# Tuning a minibinder for a bacterial diguanylate cyclase

Target, a bacterial diguanylate cyclase: MTNLKTIIVISKDVVLTSIVDRLLKDSYTIVDFSTIQSSLDYIYSSSPDLMIIDISPDDVFAVTLLNEIKSDPIFGRLPVLAVFDDQFVVYDWDSMLIDDYLRKSCLEVELIATVGLCIHRAERMVEVNPLTRLPGNIAIIKQIQKRLDNNEVFALAYADLDYFKPYNDRYGFSRGDEVLKMIGRLILNTVRQNQAHGSFVGHIGGDDFVFIMDMEYIEKTAGEIIDNFNKIIPTFYDYDDRARGFIESVDREGNKRTFPFIGISIGVAHNRFRKFSHYGEIAEVASEMKKYAKCAGGSCFKIDKRHIESVNQRAL

Starting minibinder: MSEENKKILKISNERFQIVVEKMEEVNKMQGFMEKEKLEKEFEFLRKKMFILLDIMFELIIEDDRE

Modelled complex:
């Protein structure tokens, strides 16, 4: 109690509370309640570090109380981990103010890690800023030019989304913004997982992104970004479009057209065998490689593999 | 980055990759699962993905400020 973080568990399911107690009691102080109502005095007086709640979204009274707690400027910082029955389908995620969730069948495998992440996130809570907090064009130019001026060897990658405009036309800009948030997060996380120091990620604008890495990491990183993006992107389409593998729209001339799913094209330039004096020179090579990736059908990367004496004389 | 934060980043990334693998598995079940159930499973996985991506993002941004 005095040295351990406190978790309250709200459930009438004795099997669930037994599993949770067994998994967590060695690391946390656990306090069980049968209803959210019975926990209120404890929450307001003892300030627990996490609530685990076995809740049905159909329980309007319990959801209302949960949302009142979460909306409070003082007590709303209590992280909430919801546990759902496996067969239950959530139709309106916005109606429940929860921080994370699990299915009952996943408790043995996922509970310990998820609890740790919930508590950690709450301890470091900051106000959520707009998705694109990545450095902008001025910072990108400075990062490229500084490395050139210092004679550093690096790879410069330009990335953008294939067929993003047709997606926005089909589904609206709000849905498109979720895709941009996803790809911005994916790029930054992948780059920093592979090279924690000395790398850089920036956002030019729209669906255009930039990253800079040491030569040894760039191909693996680009491949991982594309592979993960391709696995994730189907989830951003409605059922019928996903089943067909394309979307339909009408062009400005009134003709019916089909468009593939969004892809990501990455063009990579580097200065291992060629010296550049100005950021625009290496950026032009990266942009050209990006065009080659698009011409190859998208969802791929192209790296300038031309060597030393012939780079300026051959288009790739 | 602190050792505690490095551990959290590693765990978050491992969980993220599991979610991506589940997304791929569910996509392969197109045609074998009821339409509504399939769509709700994707929504569940997408929301989990963003939770994990946001955790990792905030750790990275915090480290860059230091």
């Amino acid at each position: 109690m005095t040295n351990l973080k406190t978790i309250i568990v709200i459930s009438k399911d004795v099997v669930l509370t037994s599993i949770v107690d067994r998994l967590l009691k060695d690391s946390y102080t656990i306090v069980d309640f049968s209803t959210i109502q019975s926990s209120l005095d404890y929450i307001y007086s003892s300030s627990p570090d996490l609530m685990i709640i076995d809740i049905s979204p159909d329980d309007v009274f319990a959801v209302t109380l949960l949302n009142e707690i979460k909306s409070d400027p003082i007590f709303g910082r209590l992280p909430v981990l919801a546990v759902f029955d496996d067969q239950f389908v959530v139709y309106d995620w916005d109606s429940m103010l929860i921080d994370d969730y699990l299915r009952k069948s996943c408790l043995e495998v996922e509970l310990i890690a998820t609890v740790g992440l919930c508590i950690h996130r709450a301890e470091r809570m900051v106000e959520v800023n707009p998705l694109t907090r990545l450095p902008g064009n001025i910072a990108i130019i400075k990062q490229i030019q500084k490395r050139l001026d210092n004679n550093e060897v690096f790879a410069l990658a330009y990335a953008d989304l294939d067929y993003f405009k047709p997606y926005n036309d089909r589904y609206g800009f709000s849905r498109g913004d979720e895709v941009l948030k996803m790809i911005g997060r994916l790029i930054l996380n992948t780059v920093r997982q592979n090279q924690a120091h000395g790398s850089f990620v920036g956002h030019i604008g729209g669906d255009d992104f930039v990253f800079i890495m040491d030569m040894e990491y760039i191909e693996k990183t680009a491949g991982e970004i594309i592979d993960n993006f391709n696995k994730i992107i189907p989830t951003f389409y409605d059922y019928d479009d996903r089943a067909r593998g394309f979307i339909e729209s009408v062009d400005r001339e009134g003709n019916k057209r089909t468009f593939p799913f969004i892809g990501i094209s990455i063009g990579v330039a580097h200065n291992r065998f060629r010296k550049f004096s100005h950021y625009g020179e290496i950026a032009e090579v990266a942009s050209e490689m990006k065009k080659y990736a698009k011409c190859a059908g998208g969802s791929c990367f192209k790296i300038d593999k031309r060597h030393i004496e012939s780079v300026n004389q051959r288009a790739l | 980055m602190s050792e505690e934060n490095k551990k959290i980043l590693k765990i978050s990334n491992e969980r993220f990759q599991i979610v991506v693998e589940k997304m791929e598995e569910v996509n392969k079940m197109q045609g074998f699962m009821e339409k509504e159930k399939l769509e709700k499973e994707f929504e569940f996985l997408r929301k989990k993905m963003f939770i994990l991506l946001d955790i990792m993002f905030e750790l990275i941004i915090e480290d860059d400020r230091e």

The binder has 66 residues, forming two helices joined by a loop, so any higher residue number here belongs to the target. The site offers nonpolar side chains such as M182, L188, I232, F236 and Y239, interspersed with polar N189 and T235 and positively charged R133, K181, R185 and R242. Every structure and binding outcome here comes from computation, with nothing measured.

Each round makes one or more replacements in the template, the best design so far.

## Round 1: R46I

Q: After R46I, is the binder predicted to attach to the target better than before?

A: No, it attaches less well in the model, and the template stays. On the second helix, binder R46 lies against target T235 and F236 and hydrogen-bonds to the T235 backbone. Isoleucine keeps only the packing against T235, and binder E43 also leaves target W93. A short, branched side chain probably lacks the reach needed here.

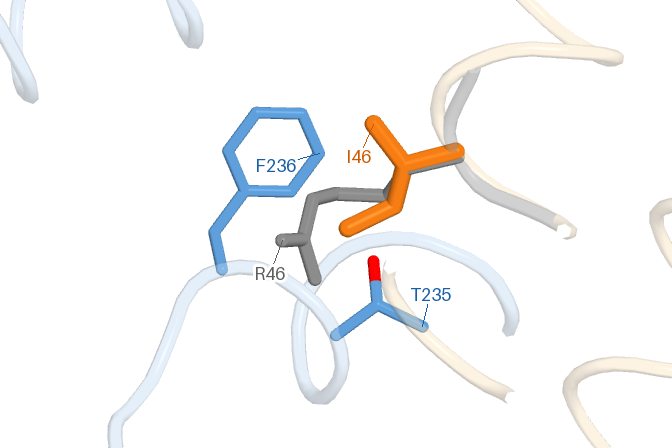
R46I beside target T235 and F236, with the old side chain gray, the new one orange and the target's residues blue. Throughout, dashed lines are the polar contacts of just the one model drawn; only those that persist from model to model count as bonds in the text.

## Round 2: R46W

Q: Relative to the template, would R46W be expected to raise or lower binding?

A: Neither; predicted binding is about unchanged, and R46 stays. Tryptophan also gives up the hydrogen bond, but it covers both target T235 and F236 and reaches E178. Its broad ring may make up for the missing bond in a way isoleucine cannot.

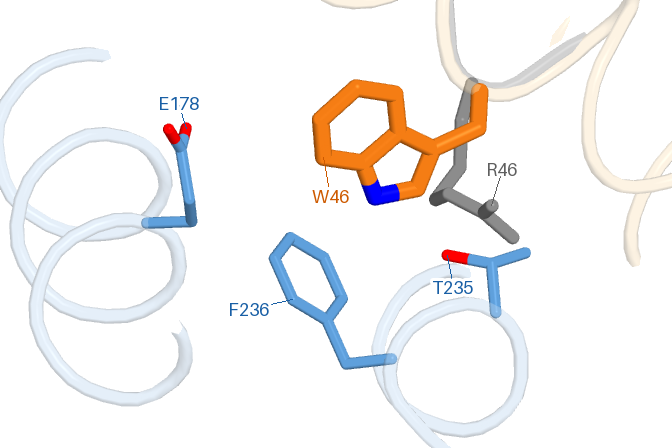
R46W with target E178, T235 and F236.

## Round 3: N13R/I18M

Q: Would the N13R/I18M variant lose grip on the target?

A: No, its predicted grip tightens greatly, and it becomes the template. On the first helix, binder R13 keeps asparagine's contact with target Q193 and adds a hydrogen bond to N189. Nearby, binder Q17 gains a hydrogen bond to target N228. Position 18 has no lasting target contact before or after. Arginine's long polar reach is a plausible explanation, but neither replacement is tested alone.

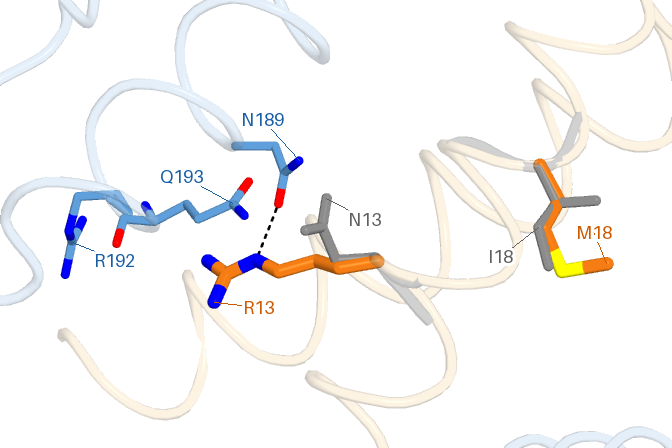
N13R/I18M with target N189, R192 and Q193.

## Round 4: F50Y/E58D

Q: Does the modelled binder attach better after F50Y/E58D?

A: No, it is predicted to attach far less well, so the pair is dropped. On the second helix, binder F50 nestles among target E178, K181, M182 and F236. Tyrosine stays in that pocket and hydrogen-bonds to the E178 backbone, while the shorter acid at 58 preserves the salt bridge to target R133. These contacts do not explain so large a loss.

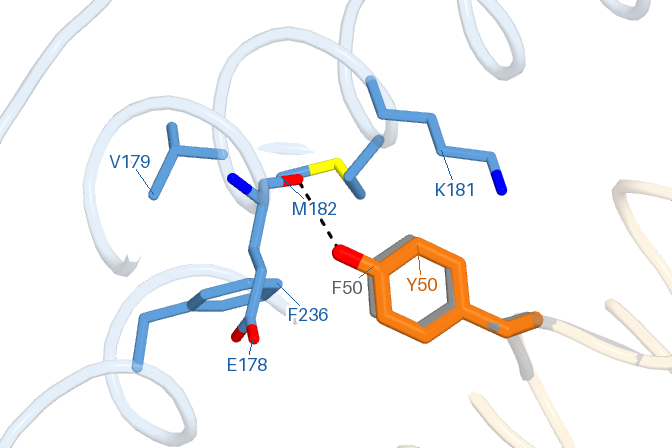
F50Y among target E178, V179, K181, M182 and F236.

## Round 5: F50Y

Q: Would F50Y alone be expected to raise or lower binding relative to the template?

A: Lower it, most likely, so F50 stays. Binder Y50 again bonds to the target E178 backbone and touches M182 and F236, but loses K181. Fitting a hydroxyl into this largely nonpolar pocket may cost more than the bond repays. The loss is smaller than in round 4, suggesting that E58D adds harm there.

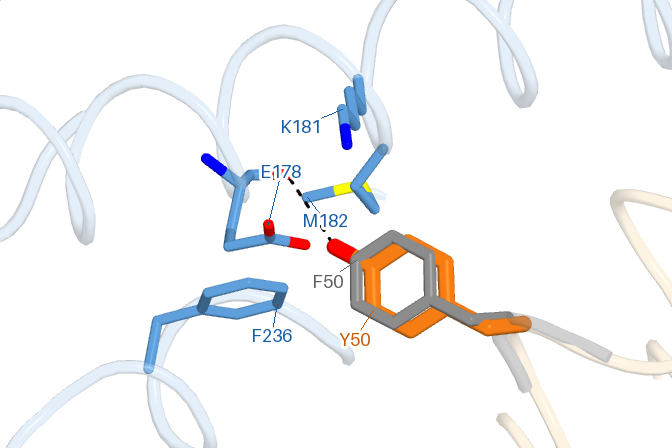
F50Y with target E178, K181, M182 and F236.

## Round 6: Q30E/I61R

Q: If Q30E/I61R were made, would it lose grip?

A: Yes, its computed grip loosens sharply, and the template stands. In the loop, binder Q30 hydrogen-bonds to the target Y239 backbone and rests against Y239, R242 and A243. Glutamate forms a salt bridge with R242 but loses the backbone bond and A243. On the second helix, binder I61 only grazes target R133, whereas R61 brings a positive charge close to it. Repulsion may contribute, though the two effects are not separated.

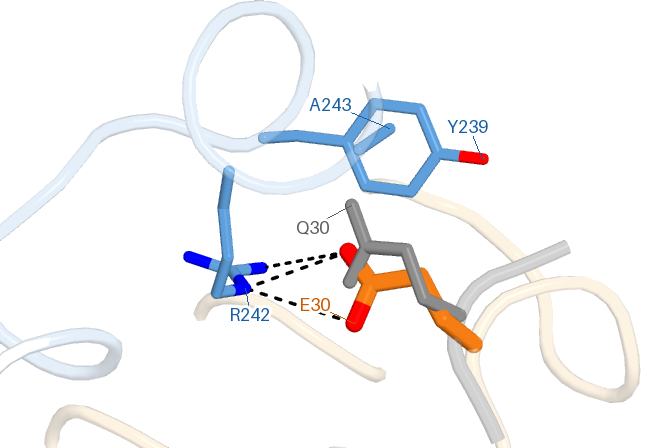
Q30E beside target Y239, R242 and A243.

## Round 7: Q17M/K35M

Q: Is attachment predicted to improve after Q17M/K35M?

A: No, it is predicted to be much poorer, and neither replacement is kept. Binder M17 touches target N228 but cannot reproduce glutamine's hydrogen bond. Early in the second helix, M35 leans on target Y239 as lysine does, while binder Q30 loses its bond to the Y239 backbone. Removing polar groups may hurt, but these contacts do not settle the cause.

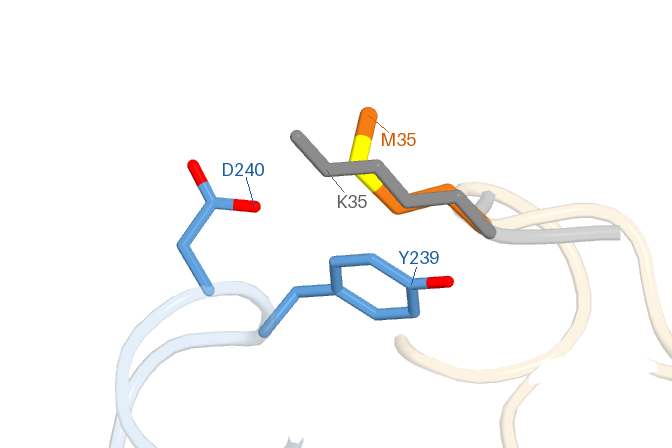
K35M near target Y239 and D240.

## Round 8: K35H/M56S

Q: Should we expect K35H/M56S to raise or lower binding?

A: Neither; computed binding stays about level, and the template is retained. Binder H35 maintains contact with target Y239. Farther along the second helix, the small S56 only brushes target N189, which methionine rests against. Binder N27 leaves target P234, and Q30 again loses its bond to the target backbone, so that loss alone is unlikely to explain round 7.

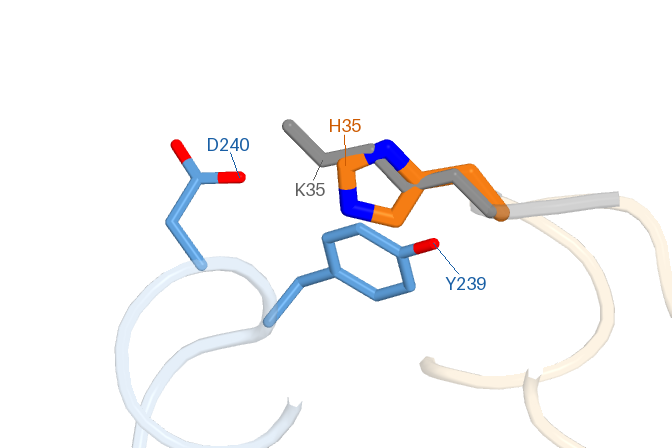
K35H near target Y239 and D240.

## Round 9: L38M/E66Q

Q: Would L38M/E66Q loosen the binder's grip?

A: No, the predicted grip tightens, and both replacements enter the template. Binder M38, on the second helix, sits against target Y239 just as leucine does. The terminal residue 66 makes no persistent contact in either form, and binder Q30 loses its bond to the Y239 backbone. Flexible methionine might fit the aromatic ring better, but the contacts leave the gain unexplained.

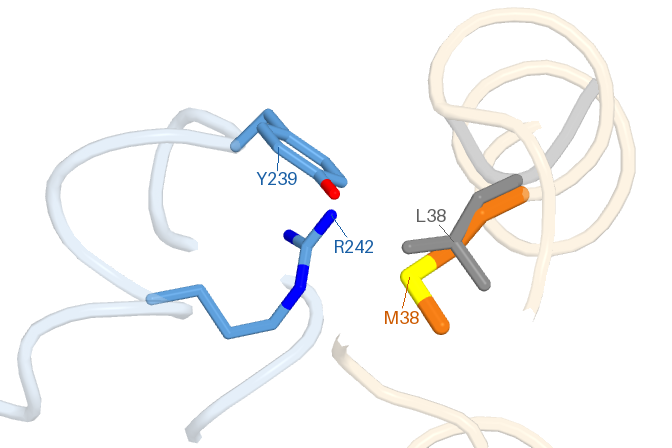
L38M beside target Y239 and R242.

## Round 10: E24L/F57W

Q: After E24L/F57W, does the binder attach better than before?

A: No, modelled attachment is far weaker, and the pair is discarded. On the first helix, binder L24 still touches target K231 but cannot form glutamate's salt bridge, although binder E21 gains one there. Binder W57 keeps target R185 and L188 while trading R133 for P130, and E58 loses its salt bridge to R133. The larger ring may disturb this patch, but either replacement could be responsible.

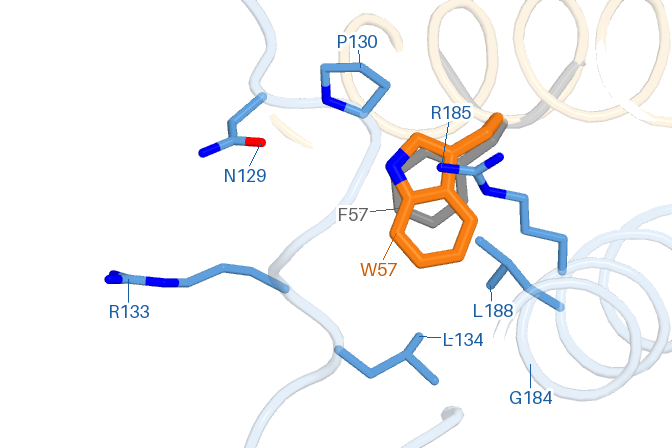
F57W near target P130, R133, R185 and L188, with the old binder laid onto the new pose.

## Round 11: F50K/F57D

Q: Relative to the template, would F50K/F57D raise or lower binding?

A: Lower it greatly, by the prediction, so both phenylalanines stay. Binder F50 fills the pocket by target M182 and F236, and F57 lies along R133, R185 and L188. The variant cannot be placed reliably on the target, so its contacts are unknown. Aspartate might look suited to nearby arginines, but exchanging both rings for charges probably removes important nonpolar packing.

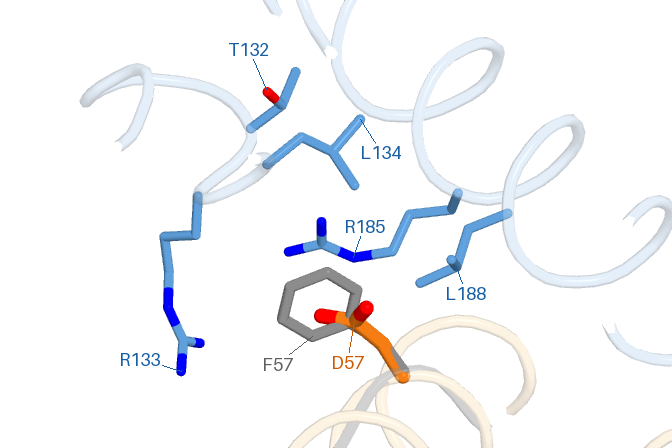
F57D near target R133, R185 and L188, with the variant laid onto the earlier design's pose.

## Round 12: E39W/M56S

Q: Would the E39W/M56S variant lose grip?

A: Yes, its grip is predicted to loosen, and it is set aside. On the second helix, binder E39 touches target Y239 and forms a salt bridge with R242. Tryptophan loses both and merely skims R175, Y237 and D238. Binder S56 again hardly reaches target N189. Since M56S is tolerated alongside K35H, the lost salt bridge is the likelier cause, though unproven.

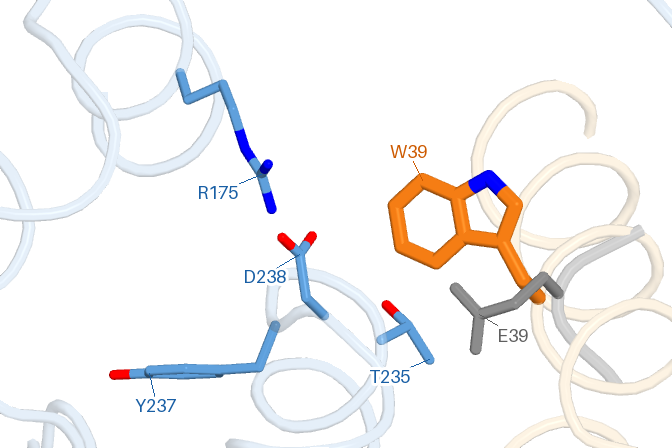
E39W near target R175, Y237 and D238, with the old binder laid onto the new pose.

## Round 13: Q30W

Q: Is the binder expected to attach better with Q30W?

A: No, it is expected to attach less well, and Q30 stays. In the current template, this loop glutamine hydrogen-bonds to target R242 and touches A243. Tryptophan lies against Y239 and A243 without that bond. Extra aromatic surface seems a poor substitute for a well-placed amide here.

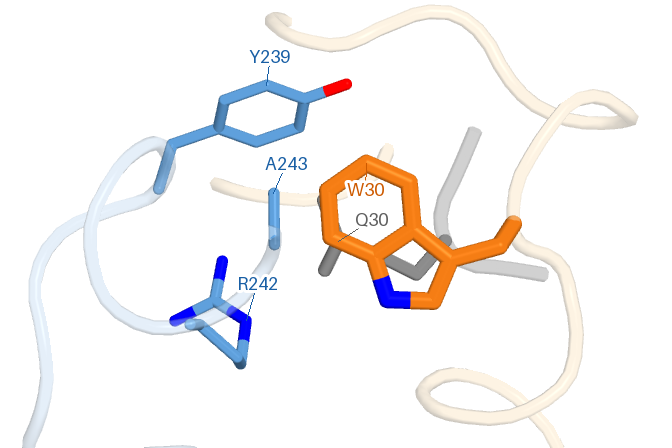
Q30W beside target Y239, R242 and A243.

## Round 14: R13I/I60Y

Q: Would R13I/I60Y be expected to raise or lower binding?

A: Neither; predicted binding is much the same, and the template holds. Binder I13 keeps target Q193, but the hydrogen bonds gained in round 3 disappear. Late in the second helix, Y60 trades target L188 for N189 and keeps R192. Binder L53 and F57 gain backbone hydrogen bonds with N189, and binder D63 gains a salt bridge to R192. Gains may offset losses, so R13 does not appear indispensable.

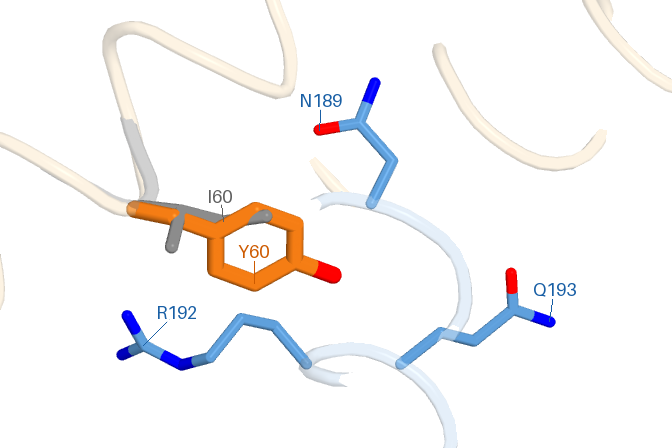
I60Y near target N189, R192 and Q193, with the old binder laid onto the new pose.

## Round 15: F42W/E58D

Q: If F42W/E58D were made, would its grip loosen?

A: Yes, the computed grip loosens, and neither replacement is adopted. On the second helix, binder W42 retains phenylalanine's contacts with target T235 and R242 and adds P234. Binder D58 still pairs with target R133. The contacts offer no clear cause, although rounds 4 and 5 also cast suspicion on the shorter acid.

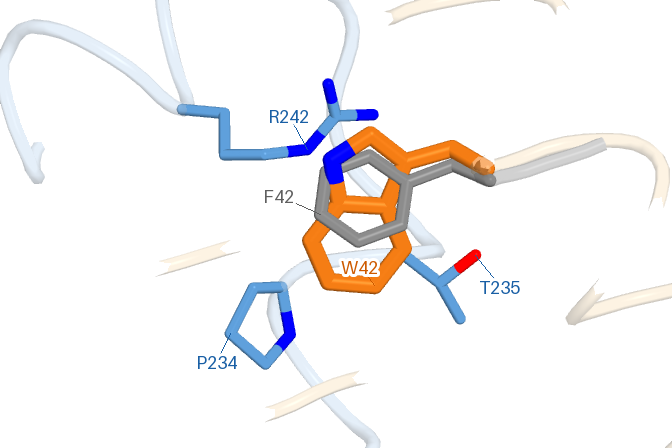
F42W with target P234, T235 and R242.

## Round 16: M56I

Q: After M56I, does the binder attach better than before?

A: Yes, it is predicted to attach better, and it becomes the template. Binder I56 rests against target N189 as methionine does, while binder L53 loses contact with target M182. No new contact explains the gain. The stiffer isoleucine may simply fit this spot more snugly.

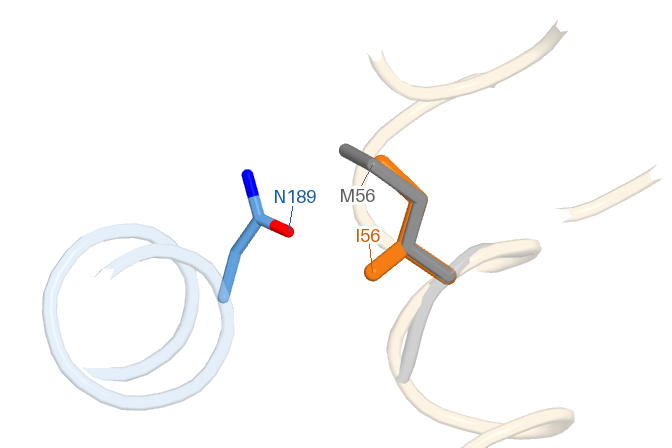
M56I beside target N189, with the old binder laid onto the new pose.

## What the target wants

The best design carries N13R/I18M/L38M/M56I and is predicted to bind far better than the start, with a confidently modelled interface.

Final sequence: MSEENKKILKISRERFQMVVEKMEEVNKMQGFMEKEKMEKEFEFLRKKMFILLDIIFELIIEDDRQ

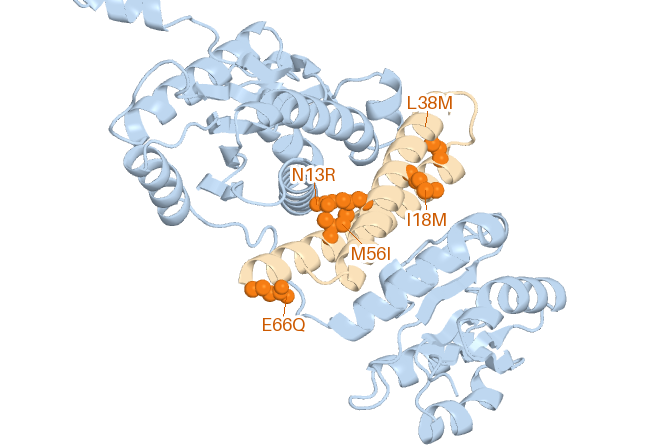
The whole final complex, with the target pale blue, the binder pale orange and the side chains that differ from the start as orange spheres.

The predictions favor a nonpolar core, with binder F50 by target M182 and F236, and F57 along R133, R185 and L188. Binder F16, V20, M23 and M49 surround target I232, though they go untested. Position 46 suits a long or broad side chain, arginine or tryptophan, that reaches target F236. At 56, isoleucine fares best against target N189.

Around that core, the predictions favor keeping binder E24, E39 and E58 opposite target K231, R242 and R133, respectively, with glutamines at 17 and 30 for hydrogen bonding. R13/M18 and M38/Q66 are favored as pairs. Of these positions, only 30 is tested alone.

The predictions argue against a hydroxyl at 50, charges replacing both F50 and F57, a short branched residue at 46 and tryptophan at 30. Less certainly, they discourage tryptophan at 39, 42 or 57, a shorter acid at 58 and positive charge beside target R133. An added contact or hydrogen bond does not by itself promise better predicted binding.